A site that mixes greasy and charged side chains poses a double problem: a binder has to cover the hydrophobic surface without stranding the charges beside it. The site on this target, a STAS/SEC14 domain-containing protein from Lysobacter, was of that kind. The designs were 89-residue minibinders. Every structure and every effect on binding described here was a computed estimate, and none was measured.

Target sequence: MEVTMQTDVRIAGDTLILRIEGHATLADARAAAFDAVMLCRDRGLRRLLLDFLDAAVEPPPFYVQRIDIVQEWAEAAPDGFSLALAAPEALLRPDRAGLYVASRLGLDAHAFTDRVEADRWLRQVRPEETPHERRPAP

Starting binder: MSASSRRSGNLTDEEYERLFRRLERLGVDLVAPNMRRFYYALAAAAENPTVTAGLLSPEAAEALDELKRQGVISDEGSQAVEEEFRRRA

Backbone model:
Amino acid sequence: MEVTMQTDVRIAGDTLILRIEGHATLADARAAAFDAVMLCRDRGLRRLLLDFLDAAVEPPPFYVQRIDIVQEWAEAAPDGFSLALAAPEALLRPDRAGLYVASRLGLDAHAFTDRVEADRWLRQVRPEETPHERRPAP
Amino acid sequence: MSASSRRSGNLTDEEYERLFRRLERLGVDLVAPNMRRFYYALAAAAENPTVTAGLLSPEAAEALDELKRQGVISDEGSQAVEEEFRRRA
Repeated sequence: MEVTMQTDVRIAGDTLILRIEGHATLADARAAAFDAVMLCRDRGLRRLLLDFLDAAVEPPPFYVQRIDIVQEWAEAAPDGFSLALAAPEALLRPDRAGLYVASRLGLDAHAFTDRVEADRWLRQVRPEETPHERRPAP
Repeated sequence: MSASSRRSGNLTDEEYERLFRRLERLGVDLVAPNMRRFYYALAAAAENPTVTAGLLSPEAAEALDELKRQGVISDEGSQAVEEEFRRRA
């Protein structure tokens, strides 16, 4: 059965933005996110917004799948990389383990239920800013 | 506060978080590359409704035994995994 996932990839300044809308399988959403991380690496972009606020991921990932996905991102990510995931609360619940795994692997990642807050956080990680303020601990 | 007593063939997200924090305190490197087989096996079991609560799937148990043989997880860490699954029983 065709899933009606729609994706949009664009670059705004030094941030790559992947937006997913509609109904998506976990496999398709995971592949799109990984491709976005790879594109950031290939283009030398250090900021990624995964905007899933209008997506319904079905089935949603289990906790251990989230760990595996974050490890995949961390392994692919370029140095000095910051990733914001904006998504519905249902998709983000139990993200503390993902944030923990990300921090252990040196991936600067944070999750939001608000697109504006995600964008604001990503802009704080500008190269001329002190890194101290861009290391949130949830 | 929220009910995390749901039974599937797997732990709830809260139970996994508790387990992994416990493993970290026991010195397990949660991001070691050889942990990935274990995570994959756990994820596959979560998708299979026939997995018996209180027991690891055969694939997850085998992966856990391999982690013990490799020294990635101690006997205490392995026991913590088994206790957490059994607690759901």

The binder's first helix set Asp13, Tyr16, Glu17 and Phe20 around the target's Tyr63. Its second helix lay along the target's Phe62, Val64, Gln65, Ile67 and Asp68, and the connecting loop reached Arg104. Each step was compared with the best design so far, the incumbent.

Phe20Lys/Ala46Glu gave a worse predicted binder. The binder's Phe20 had rested on the target's Tyr63, Val64 and Ile67, and Ala46 on its Phe62. Both substitutions brought charge to hydrophobic surface, where shedding water is costly. That may be why the variant had no reliable placement.

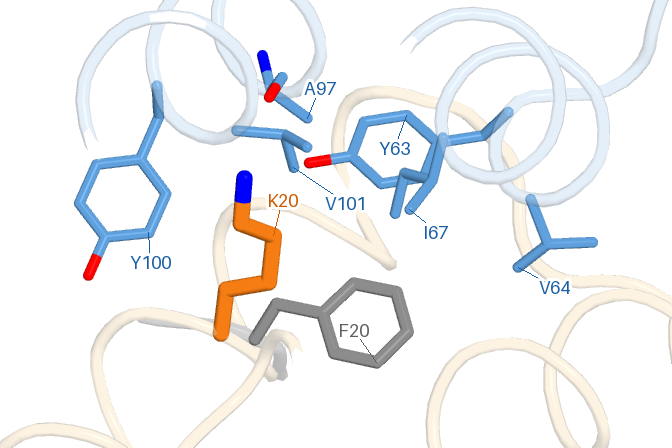
Phe20Lys overlaid on the earlier pose near target Tyr63, Val64 and Ile67, with the old side chain gray, the new one orange and target residues blue. Throughout, dashed lines are the polar contacts of just the one model drawn; the discussion ignores those that don't recur across predictions.

Asp13Val/Val31Phe/Ala43Arg was predicted to bind more poorly than the incumbent. Asp13 had hydrogen-bonded to the backbone of the target's Tyr63, which a valine side chain cannot do. Val31 and Ala43, against the target's Leu105 and Gln65, both became much bulkier. With no trustworthy pose, a lost bond could not be distinguished from crowding.

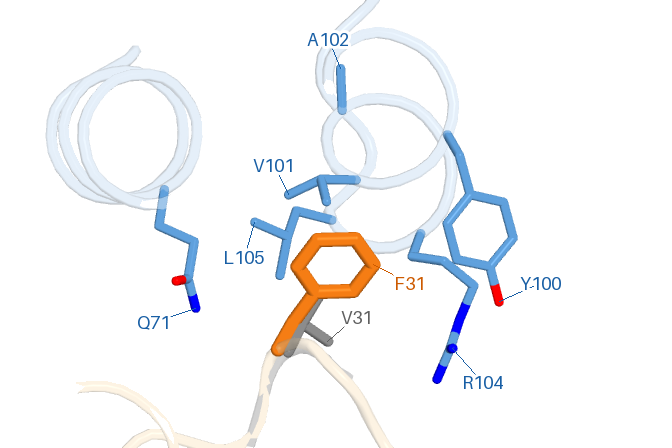
Val31Phe overlaid on the earlier pose near target Val101, Arg104 and Leu105.

With Glu17Asp/Phe20Met, predicted binding got worse. Glu17 had lain against the target's Tyr63 and Arg96, and aspartate kept its charge with less reach. Methionine kept position 20 hydrophobic but lacked the flat, rigid ring. The docking became uncertain, so perhaps shape mattered as well as chemical class.

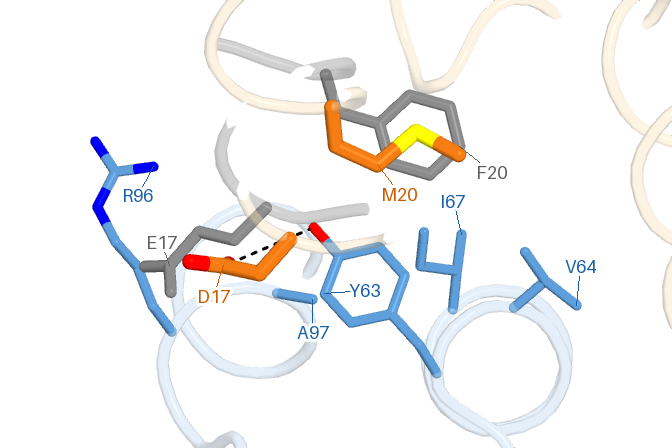
Glu17Asp/Phe20Met near target Tyr63, Val64, Ile67 and Arg96.

Phe20Tyr/Asp29Arg undermined the modelled interaction. Tyrosine added only a hydroxyl to the ring, whereas arginine reversed a charge that had formed a salt bridge with the target's Arg104. Repulsion was a plausible cause, though the pairing and the lack of a dependable pose left this unproven.

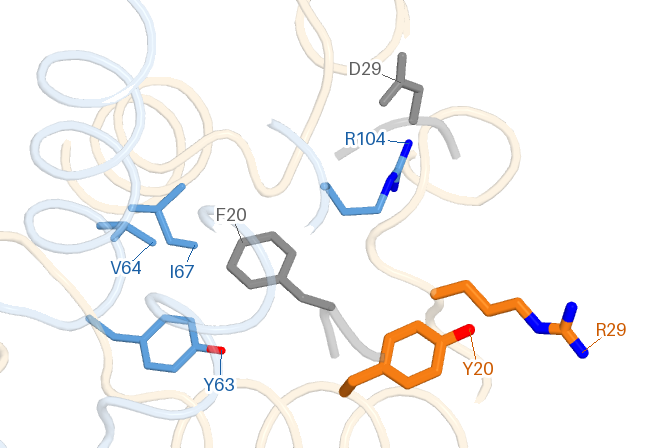
Phe20Tyr/Asp29Arg overlaid on the earlier pose near target Tyr63, Ile67 and Arg104.

Asp13Ile/Glu17Phe/Ala32Gln produced a weaker predicted binder, with no clear docking arrangement. Two acids beside the target's Tyr63 became hydrophobic, again removing the side chain that bonded to its backbone. Ala32 had only grazed the target's Gln71, so its old contacts offered little explanation.

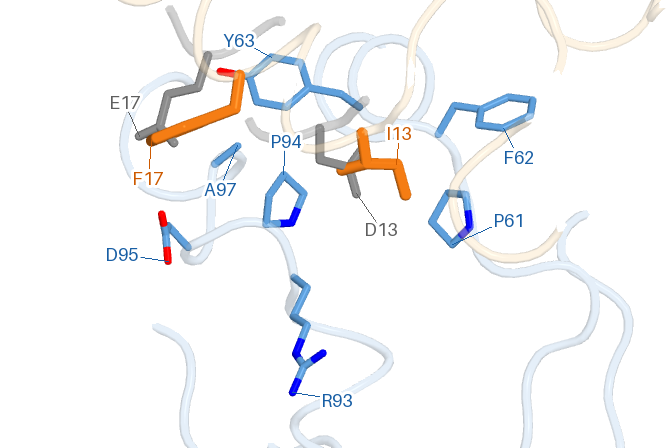
Asp13Ile/Glu17Phe near target Phe62, Tyr63 and Pro94.

Phe20Val/Val31Met was expected to be a poorer binder than the incumbent. Valine was probably too short to span the target's Tyr63, Val64 and Ile67 as Phe20 had, while methionine put a longer, floppier chain where Val31 had met Leu105. The resulting pose was too doubtful to interpret.

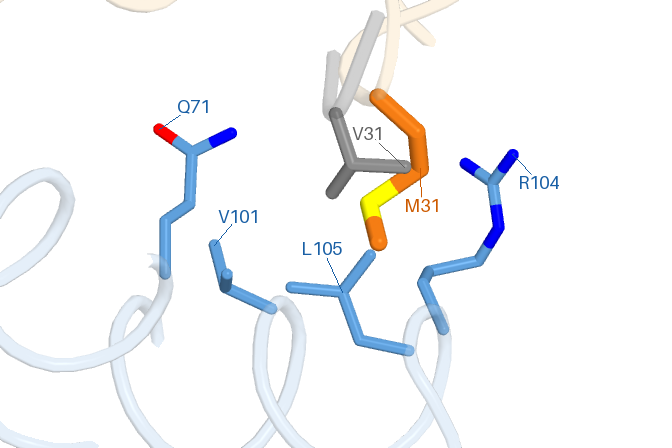
Val31Met overlaid on the earlier pose near target Val101, Arg104 and Leu105.

For Tyr16Leu/Asp29Tyr, computed binding also declined. The binder gave up both a ring that had covered the target's Tyr63 and Val64 and the acid paired with Arg104. Either loss might have left the complex as poorly defined as it was, and the starting design remained the incumbent.

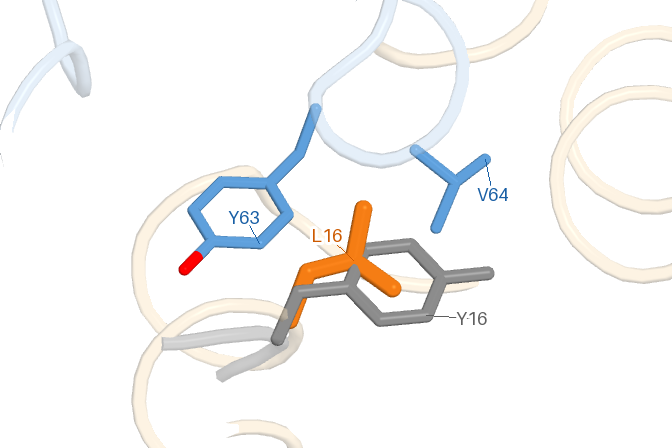
Tyr16Leu overlaid on the earlier pose near target Tyr63 and Val64.

Tyr39Val/Glu47Ala reinforced the predicted interaction. Val39 kept the tyrosine's contact with the target's Ile67 and added Asp68, while Ala47 gave up a hydrogen bond to Gln65 and most of its packing on Phe62. Elsewhere, the binder's Ala43 reached Asp68 and its Asp13 exchanged Pro94 for Phe62, although Leu30 left the target's Tyr100. Smaller side chains may have let the second helix sit closer. Both substitutions were carried forward.

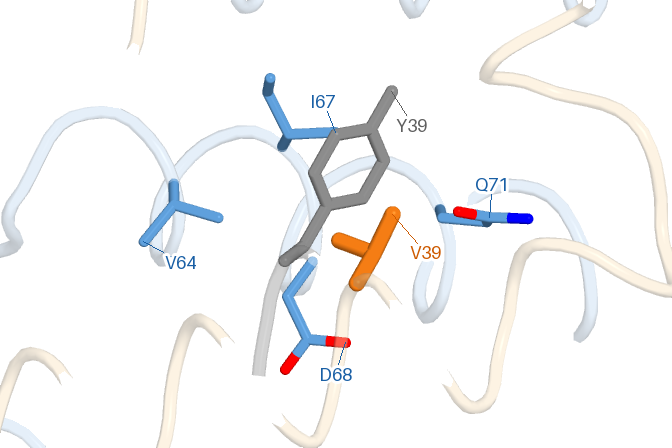
Tyr39Val near target Val64, Ile67, Asp68 and Gln71.

Glu24Arg/Tyr40His made a better predicted binder. In the incumbent, Glu24 had only brushed the target's Tyr100 and Arg104, and Tyr40 its Asp68. Arg24 now lay against Tyr100, and His40 both packed on Asp68 and hydrogen-bonded to it. Arginine suits aromatic surfaces, and histidine offers a compact donor to a carboxylate, so either could have helped. The pair joined the incumbent.

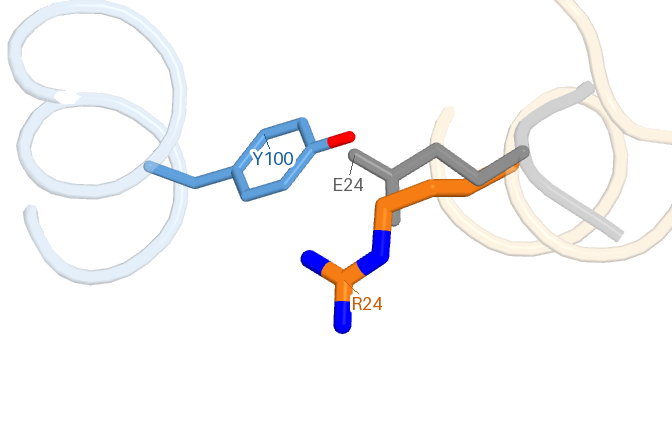
Glu24Arg beside target Tyr100, with the old binder overlaid on the new pose.

Ala3Leu/Ala46Val/Asp75Ser was predicted to be on par with the incumbent. Leu3, in the binder's N-terminal loop, found the target's Pro94, and Val46 pressed against Phe62, Val64 and Gln65, where alanine had made at most glancing contact. Binder position 75 stayed off the interface. The added contacts brought no evident gain, and the variant was not kept.

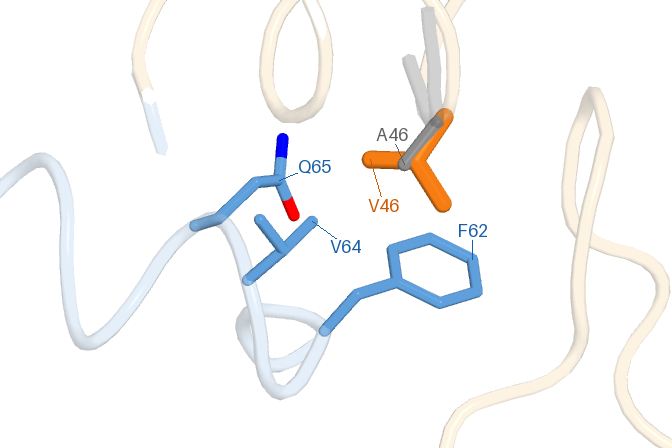
Ala46Val near target Phe62, Val64 and Gln65.

With Ser8Pro/His40Asn, modelled binding got worse. Pro8 lost the serine's contact with the target's Phe62, although the binder's Ala46 gained one there. Asn40 preserved the hydrogen bond to Asp68 but not the packing. The histidine ring may therefore have supplied useful surface, but the loop change could equally have been responsible.

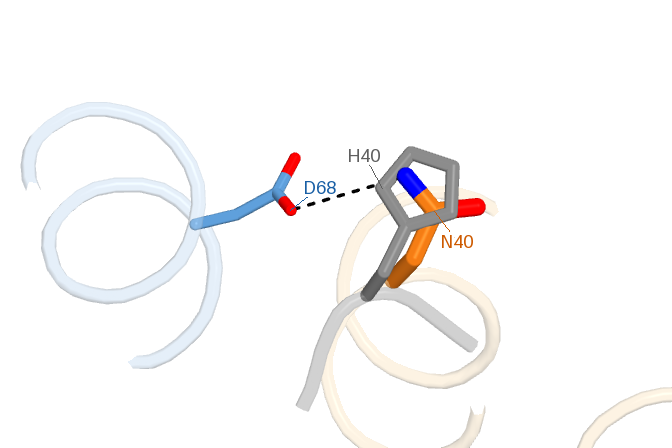
His40Asn beside target Asp68.

Glu17Asp/Arg36Glu severely undermined the predicted interaction, leaving no credible pose. The binder's Arg36 had rested on the target's Gln71 and formed a salt bridge with Glu75, so glutamate would be expected to meet repulsion. Shortening Glu17 beside the target's Tyr63 may have added to the damage.

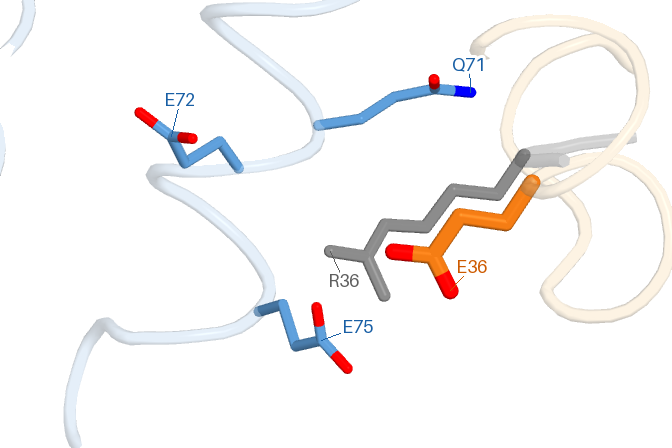
Arg36Glu overlaid on the earlier pose near target Gln71, Glu72 and Glu75.

Glu17Tyr/Val39Leu gave a poorer binder in the prediction. Tyr17 lay on the target's Tyr63, as glutamate had, and Ala46 picked up Phe62. However, Val39 had fitted against the target's Ile67, Asp68 and Gln71, whereas the larger Leu39 merely skimmed Val64, Ile67 and Gln71. Together with the earlier tyrosine, this suggested that position 39 suited a compact side chain.

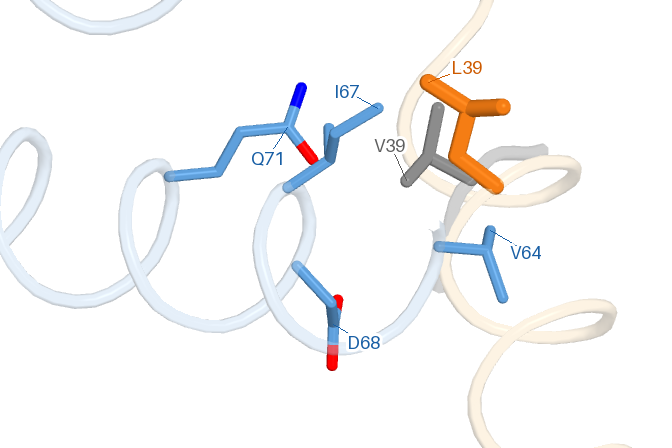
Val39Leu near target Val64, Ile67, Asp68 and Gln71.

Ser8Phe/Asp29Glu/Arg36Thr was expected to bind far more poorly than the incumbent. Threonine could not replace the salt bridge to the target's Glu75, glutamate lengthened the acid facing Arg104, and phenylalanine added bulk beside Phe62. No convincing placement emerged to separate these effects.

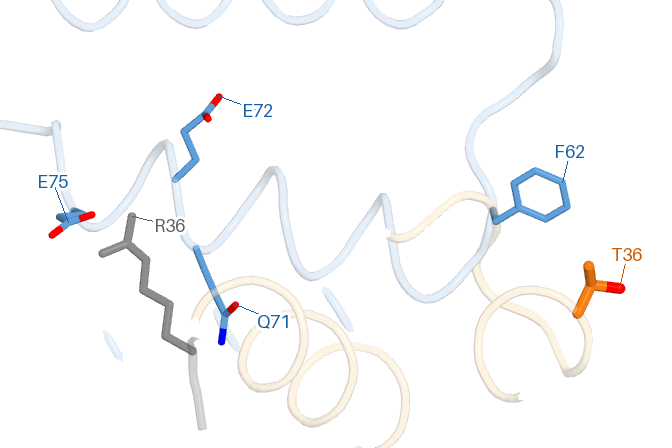
Arg36Thr overlaid on the earlier pose near target Gln71, Glu72 and Glu75.

For Ser8Ile/Asp29Glu/His40Lys, predicted binding fell steeply. Lysine could in principle have paired with the target's Asp68, but it lacked the ring that had packed there. The binder's contacts with Phe62 and Arg104 were altered at the same time, and the pose again became unreliable.

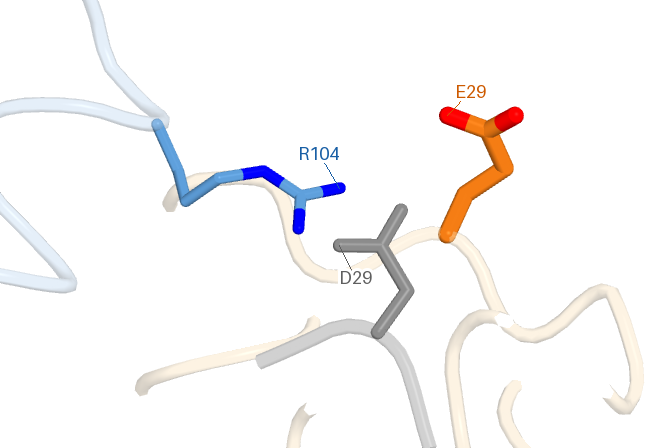
Asp29Glu beside target Arg104.

Asp29Glu/Ala46Leu badly weakened the computed interaction, and the docking was uncertain. Leucine might have crowded the target's Phe62 and Val64, where valine had been accommodated. Yet every variant with Glu29 had fared far worse, hinting that the salt bridge to Arg104 depended on length as well as charge. That substitution was never tested alone.

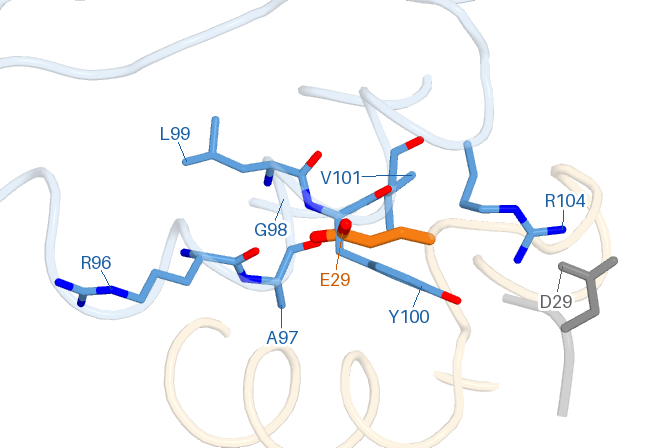
Asp29Glu overlaid on the earlier pose near target Tyr100, Val101 and Arg104.

Asp13Met/Leu30Val yielded a much worse predicted binder that could not be placed with confidence. Leu30 had hardly touched the target's Gln71, but Asp13 had packed on Phe62 and Tyr63 and bonded to the latter's backbone. Like valine and isoleucine, methionine was no substitute for a carboxylate in that bond, making position 13 the likelier culprit.

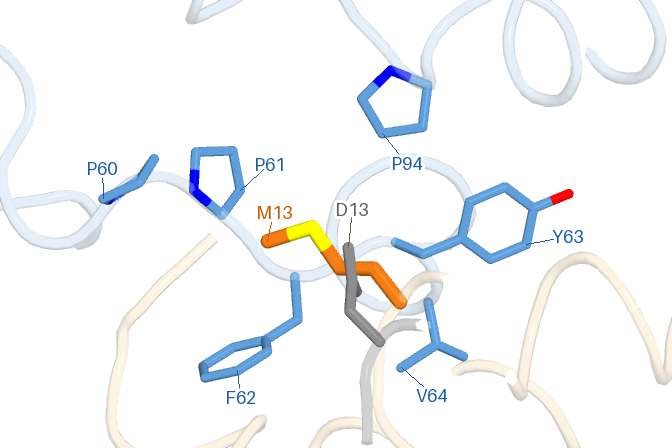
Asp13Met overlaid on the earlier pose near target Phe62, Tyr63 and Pro94.

Asn34Gln/Ala46Val/Asp75Ser was predicted to bind better than the incumbent. Val46 turned a light touch into packing on the target's Phe62 and Gln65, while binder positions 34 and 75 made no lasting contact. The binder's Tyr16 reached Phe62 and Arg24 hydrogen-bonded to Tyr63, although Asp13 stopped packing on Tyr63. Because Val46 and Ser75 had brought no gain alongside Leu3, the valine could not take sole credit, and the contacts did not explain any role for Gln34. All three were carried forward.

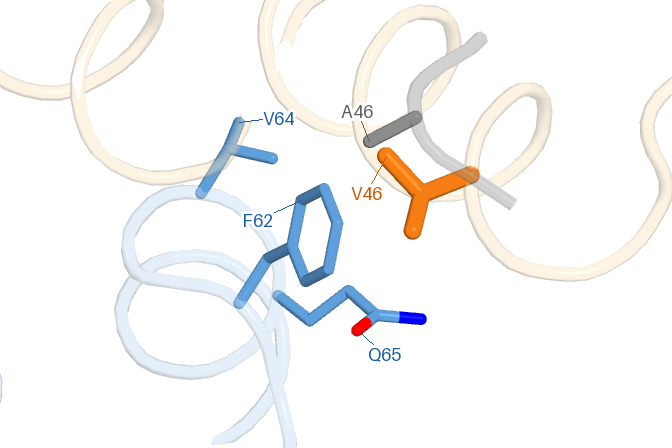
Ala46Val near target Phe62, Val64 and Gln65.

With Leu11Met/Arg36Asn, predicted binding got worse. Position 11 only grazed the target's Phe62 before and after. Asn36 hydrogen-bonded to the target's Gln71 and Glu75 but gave up the salt bridge, while Arg24 lost its bond to Tyr63 and His40 its packing on Asp68. Neutral hydrogen bonds apparently did not make up for the long, charged arginine.

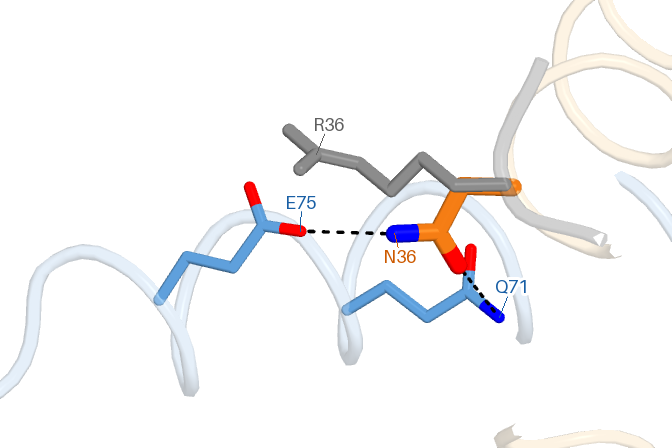
Arg36Asn near target Gln71 and Glu75.

The best design overall therefore carried Glu24Arg/Asn34Gln/Tyr39Val/Tyr40His/Ala46Val/Glu47Ala/Asp75Ser. It was predicted to bind far better than the starting design, with a confidently modelled interface.

Final binder: MSASSRRSGNLTDEEYERLFRRLRRLGVDLVAPQMRRFVHALAAAVANPTVTAGLLSPEAAEALDELKRQGVISSEGSQAVEEEFRRRA

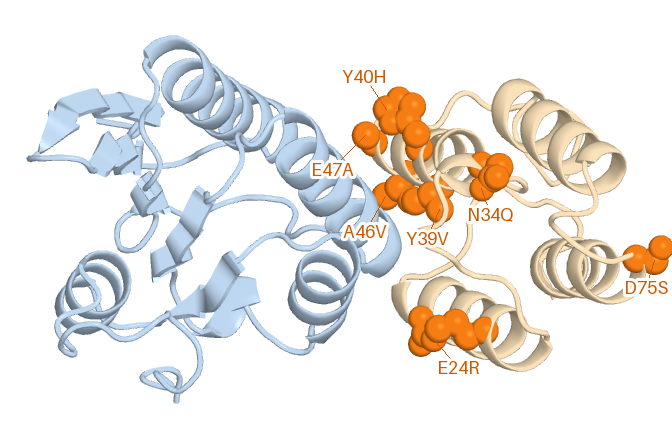
The final complex, with the target pale blue, the binder pale orange and side chains that differ from the start shown as orange spheres.

Since substitutions always came in groups, the lessons for individual positions remained inferences. Over the target's Phe62, Tyr63, Val64 and Ile67, the predictions favored aromatic cover from the binder's Tyr16 and Phe20, flanked by Glu17. Along the second helix they favored small side chains: valine at 39 and 46, and alanine at 43 and 47. Val31 supplied a similarly compact contact with the target's Val101 and Arg104.

Around that core, the predictions favored well-matched polar partners from the binder: Asp13 for the target's Tyr63 backbone, Arg24 for Tyr63, Asp29 for Arg104, His40 for Asp68 and Arg36 for Glu75. They argued against placing charge on the hydrophobic patch, making position 13 hydrophobic, enlarging position 39, removing or reversing the charge at 29 or 36, and assuming that glutamate could stand in for aspartate.